# Mutating a nanobody against a Riemerella DNA-packaging protein

The target was a DNA-packaging protein from Riemerella: MRISKQLKEKLRPDKIKSALCLELDISRSTLNRWLSKENDKIANLIVIDAINKITGLTQEEIFEKKQK

The starting nanobody, numbered sequentially along its chain, was: EVQLVESGGGLVQAGDSLRLSCTASGRTSSIYLMAWFRQAPGKEREFVSVIRLSRGRTDYADSVRGRFSISADSAKNTVYLQMNSLKPEDTAVYYCAVLLGPEGLRDAYYDEGFHWGQGTQVTVSS

All structures and binding effects here were predicted by computation, and none was measured in a laboratory.

1. The binder was first altered by R52N/R106Y/D111G. R52 had hydrogen-bonded to the backbone of target L22, R106 had grazed target K53 and I54, and D111 had formed a salt bridge with target K15. The predicted grip loosened, and the starting sequence remained the working design. The variant could not be placed reliably, so any one of the mutations could have been responsible.

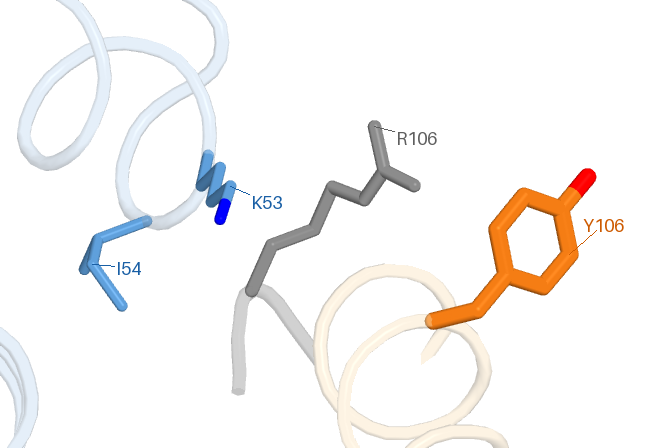
R106Y overlaid on the earlier pose near target K53 and I54, with the old side chain gray, the new one orange and target residues blue. Here and below, any dashes link polar atoms that lie close in one sampled model; the discussion ignores those that don't recur across predictions.

2. Next came D59G/L105N/D111G. Besides D111, this replaced D59 in CDR2, which engaged target S18 and R28, and L105 in CDR3, which lay against target A19, E23 and I54. Predicted binding went down, with no dependable pose. Removing acidic partners for the target's basic residues, while making a hydrophobic contact polar, plausibly cost too much.

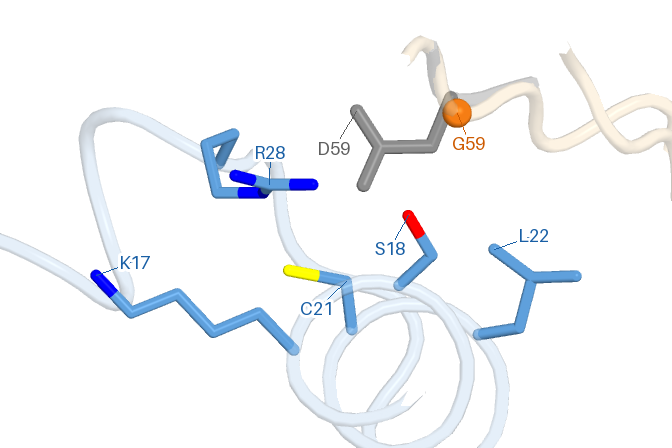
D59G overlaid on the earlier pose, near target S18, L22 and R28.

3. In Y32S/R57F, Y32 of CDR1 had only brushed target E23, whereas R57 of CDR2 had paired with target D25 and hydrogen-bonded to the backbone of D25 and I26. The modelled interface was less stable, and its geometry uncertain. Phenylalanine cannot make those polar bonds, though the lost tyrosine may also have mattered.

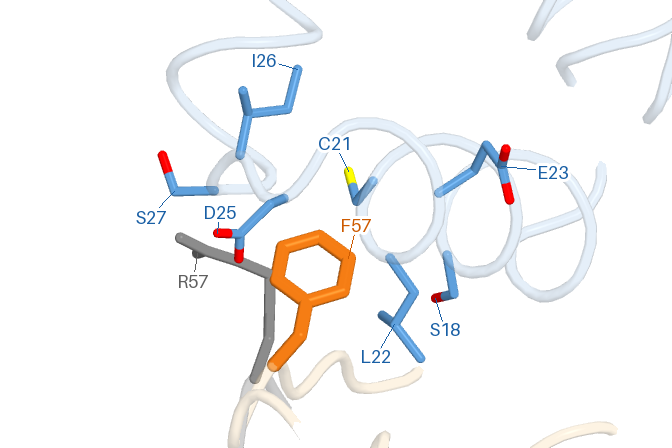
R57F overlaid on the earlier pose, near target L22, D25 and I26.

4. R57M/D59S changed the CDR2 residues that paired with target D25 and R28. When it was introduced, predicted binding weakened. No clear pose emerged, but neither replacement is charged, so losing both salt bridges together was a possible cause.

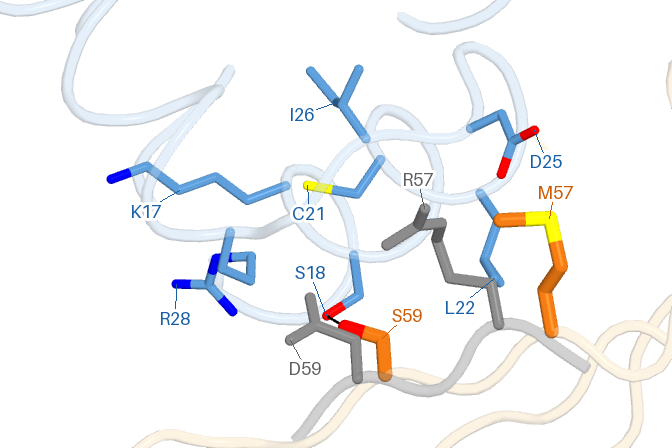
R57M and D59S with target S18, D25 and R28.

5. The binder was then altered by R55W/R57E, replacing the CDR2 arginines that shared target D25. Its computed grip slackened. The placement was unreliable, although a glutamate facing that aspartate would be expected to repel it.

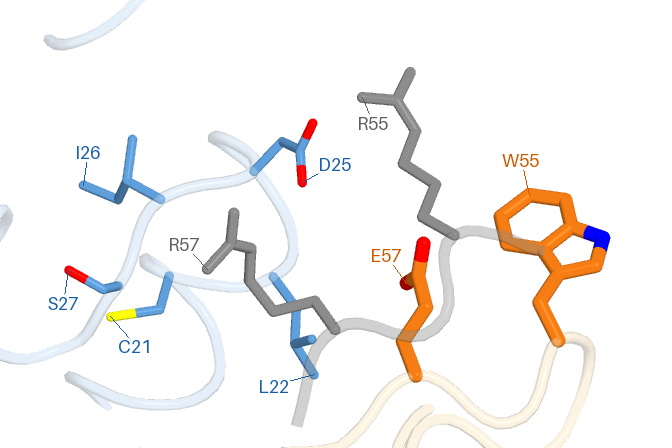
R55W and R57E with target L22, D25 and I26.

6. V50F/R52W/L105V changed V50 and R52, both resting on target L22, and L105, which reached target A19, E23 and I54. Predicted binding fell, and the arrangement was unresolved. The large rings may have crowded L22, or valine may have been too short to replace leucine.

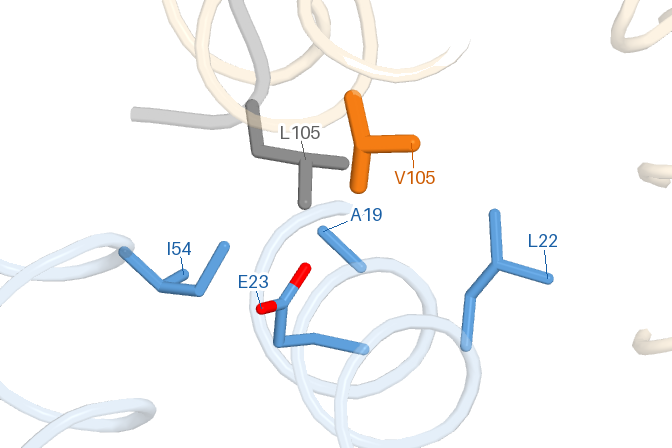
L105V with target A19, L22, E23 and I54.

7. With Y32V/L33K/R55F, the residues replaced had skimmed target E23, leaned on L22 and paired with D25, respectively. The interface was predicted to be less stable. There was no trustworthy pose to inspect, but a charged lysine would plausibly sit poorly against the target's leucine.

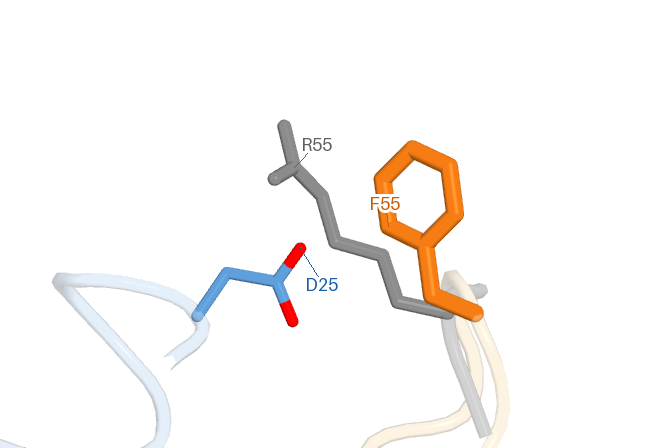
R55F overlaid on the earlier pose, beside target D25.

8. L33I/R57G reshaped a CDR1 contact with target L22 and removed the side chain that spanned L22, D25 and I26. With these mutations, modelled binding weakened and the docking was uncertain. Glycine leaves nothing to cover that surface and may also have made CDR2 floppier.

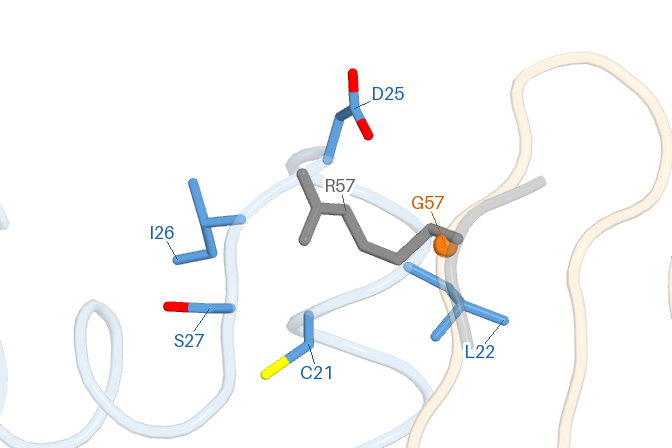
R57G overlaid on the earlier pose, near target L22, D25 and I26.

9. The binder was altered by R57L/L105V, at the contacts around target D25 and around A19, E23 and I54. Its predicted hold loosened, without a convincing pose. Both variants carrying L105V had now lost ground, hinting that leucine's reach mattered, although neither isolated it.

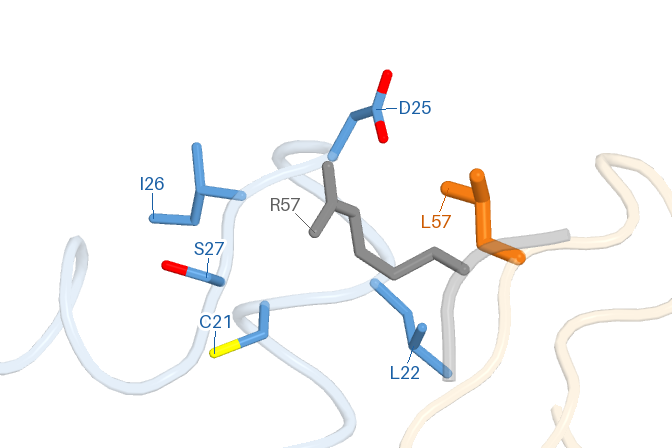
R57L with target L22, D25 and I26.

10. R55W/Y109D replaced a partner of target D25 and the CDR3 tyrosine lying against target P13 and I16. Computed binding went down. The new contacts could not be established, but a small, charged aspartate seemed a poor substitute for a ring on that nonpolar surface.

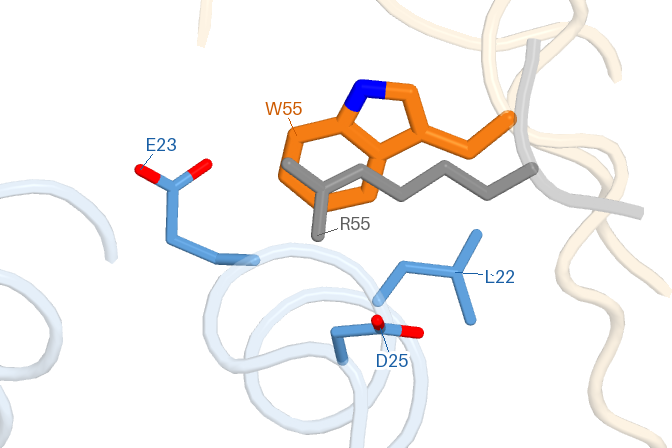
R55W with target L22, E23 and D25.

11. L33F/R57L changed two residues that touched target L22, with R57 also bonding to D25 and I26. The modelled interface was about as stable as before, and the working design stayed unchanged. Though the pose remained doubtful, the result suggested that position 57 could do without arginine.

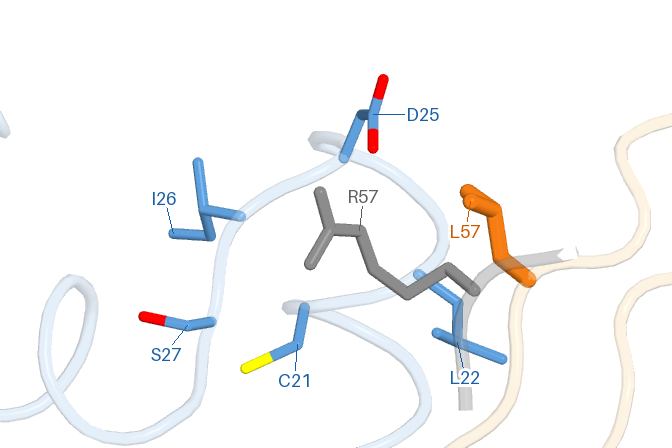
R57L near target C21, L22, D25 and I26.

12. R55Y/D59R replaced the binder's partners for target D25 and R28. Once it was introduced, predicted binding weakened. The variant found no settled placement, and a plausible reason was that arginine at 59 would face the like charge of target R28.

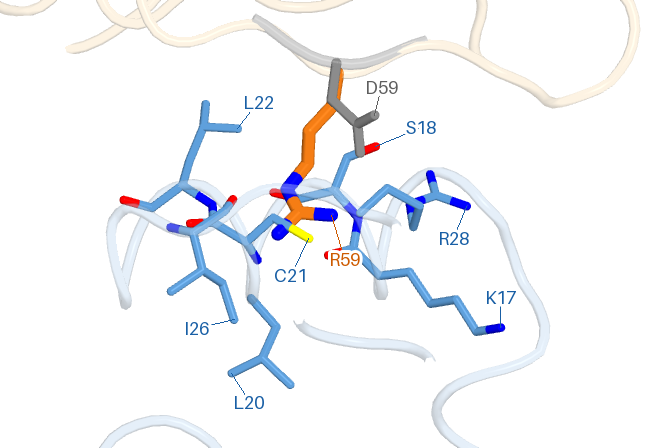
D59R overlaid on the earlier pose, near target S18 and R28.

13. The binder was altered by D59T/R106W. D59 had bonded to target S18 and R28, while R106 had only lightly met K53 and I54. The predicted grip loosened, again with an uncertain pose. Every variant lacking D59 had fared worse, consistent with a useful salt bridge, though each carried other mutations.

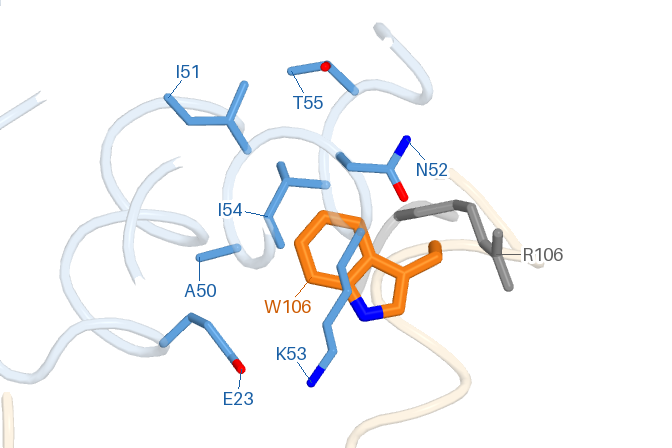
R106W overlaid on the earlier pose, near target N52, K53 and I54.

14. In T58Y/R106Y/A108L, T58 of CDR2 had no lasting target contact, R106 grazed target K53 and I54, and the backbone of A108 in CDR3 hydrogen-bonded to target K15. Predicted binding went up sharply, and this became the working design. L108 kept the backbone bond and added contact with target I16, Y106 rested on G56, and Y58 just reached L22. The binder's Y109 also gained a hydrogen bond to the backbone of target K10. Better hydrophobic coverage of the target helix was a likely contributor, but the credit could not be divided.

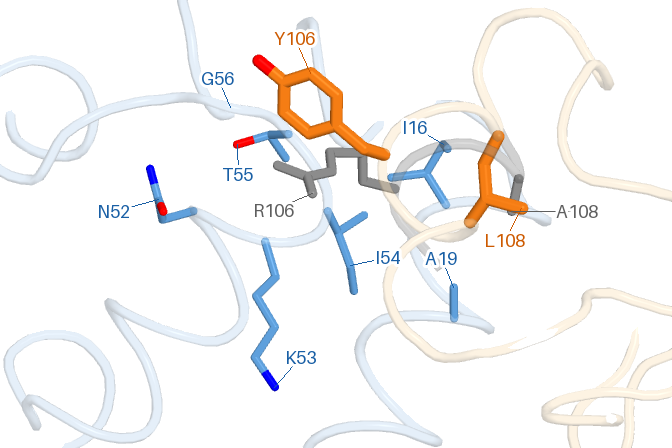
R106Y and A108L with target I16, A19, K53, I54 and G56.

15. Y106R/E112S restored arginine where tyrosine had met target G56, and replaced a CDR3 glutamate with no steady target contact. The modelled interface was more stable, so both mutations were carried forward. R106 now hydrogen-bonded to the backbone of target N52 and K53, plausibly because arginine suits the exposed carbonyls at a helix end, while S112 made no steady contact. Binder L108 spread onto target A19 and I54, and framework F37 met K15. The gain came despite losing the salt bridge from D111 to target K15 and the bonds from R52 and R57 to the backbone of target L22 and D25. Tyrosine at 106 was evidently not needed to keep the earlier advance.

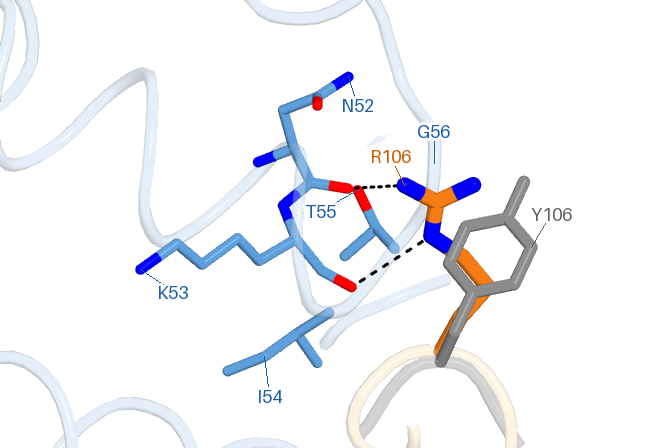
Y106R with target N52, K53, I54 and G56.

16. R52K/R57L changed CDR2 arginines that by then formed salt bridges with target E23 and D25, respectively. With it introduced, predicted binding improved, giving a new working design. K52 kept the bridge to E23 and also lay against target L22. L57 gave up its bridge but covered L22 and D25, while binder Y32 and L105 gained contact with E23. Enclosing the target's leucine probably outweighed the lost charge pair. Since R57L had appeared in a weaker and an unchanged variant, its value seemed to depend on the accompanying residues.

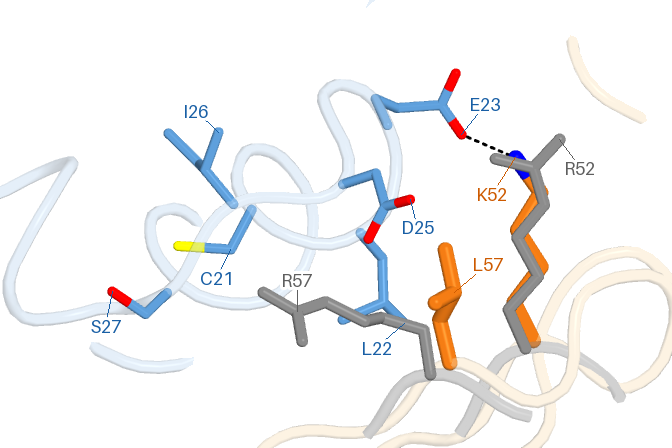
R52K and R57L with target L22, E23 and D25.

17. The binder was altered by K52I/P102Y/R106D. K52 had engaged target L22 and E23, P102 in CDR3 had no persistent contact, and R106 had bonded to the backbone of target N52 and K53. The predicted grip loosened greatly, and the variant was set aside. The nanobody adopted a different pose, with I52 against target L45 and D49, Y102 at E23 and L24, and D106 at I26, S27 and T30. Isoleucine cannot form a salt bridge and aspartate cannot donate hydrogen bonds to carbonyls, so the original pose had probably lost its anchors.

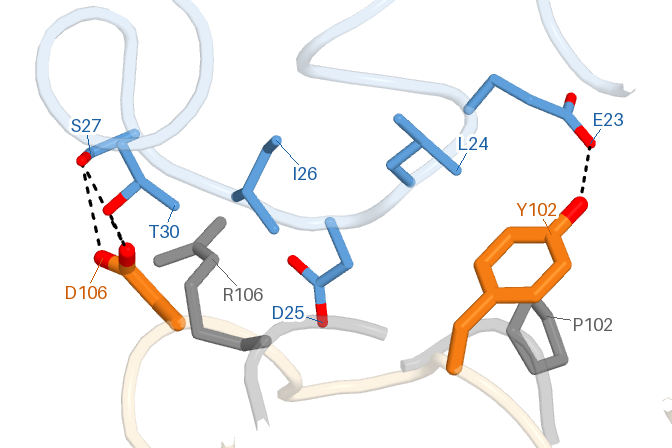
R106D and P102Y, with the old binder overlaid on the new pose, near target E23, L24, I26, S27 and T30.

The best design overall was variant 16, carrying R52K/R57L/T58Y/A108L/E112S. It was predicted to bind far better than the start, with moderate confidence in its interface: EVQLVESGGGLVQAGDSLRLSCTASGRTSSIYLMAWFRQAPGKEREFVSVIKLSRGLYDYADSVRGRFSISADSAKNTVYLQMNSLKPEDTAVYYCAVLLGPEGLRDLYYDSGFHWGQGTQVTVSS

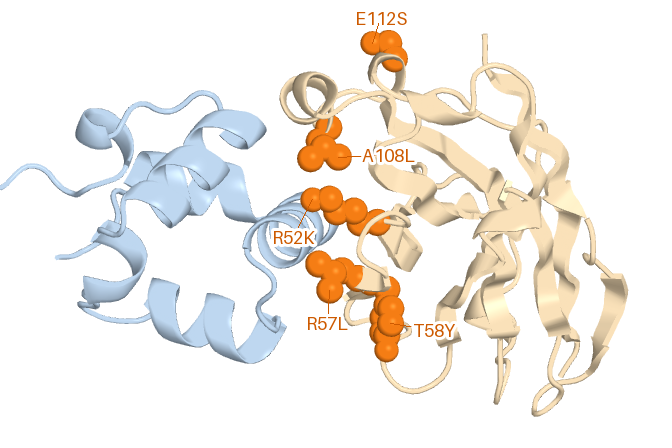
The final complex, with the target pale blue, the binder pale orange and the side chains that differ from the start as orange spheres.

For this target, the predictions favored hydrophobic coverage of its helices, bordered by well-placed polar bonds. In CDR3, binder L108 covered target I16, A19 and I54, L105 lay against E23, K53 and I54, and Y109 met I16 and the backbone of K10. Binder V50, K52 and L57 surrounded target L22, while framework F37 and F47 lay against K15. The favored polar partners were a positive residue at binder position 52 for target E23, aspartates at 59 and 62 for target R28, and arginine at 106 for the backbone of target N52 and K53. Salt bridges to target K15 and D25 appeared dispensable.

The predictions argued against replacing D59, shortening L105, putting charge at 33 or 109, placing acids at 57 or 106, and crowding target L22 with rings at 50 and 52. Because every variant combined mutations, these remain inferences about the individual positions.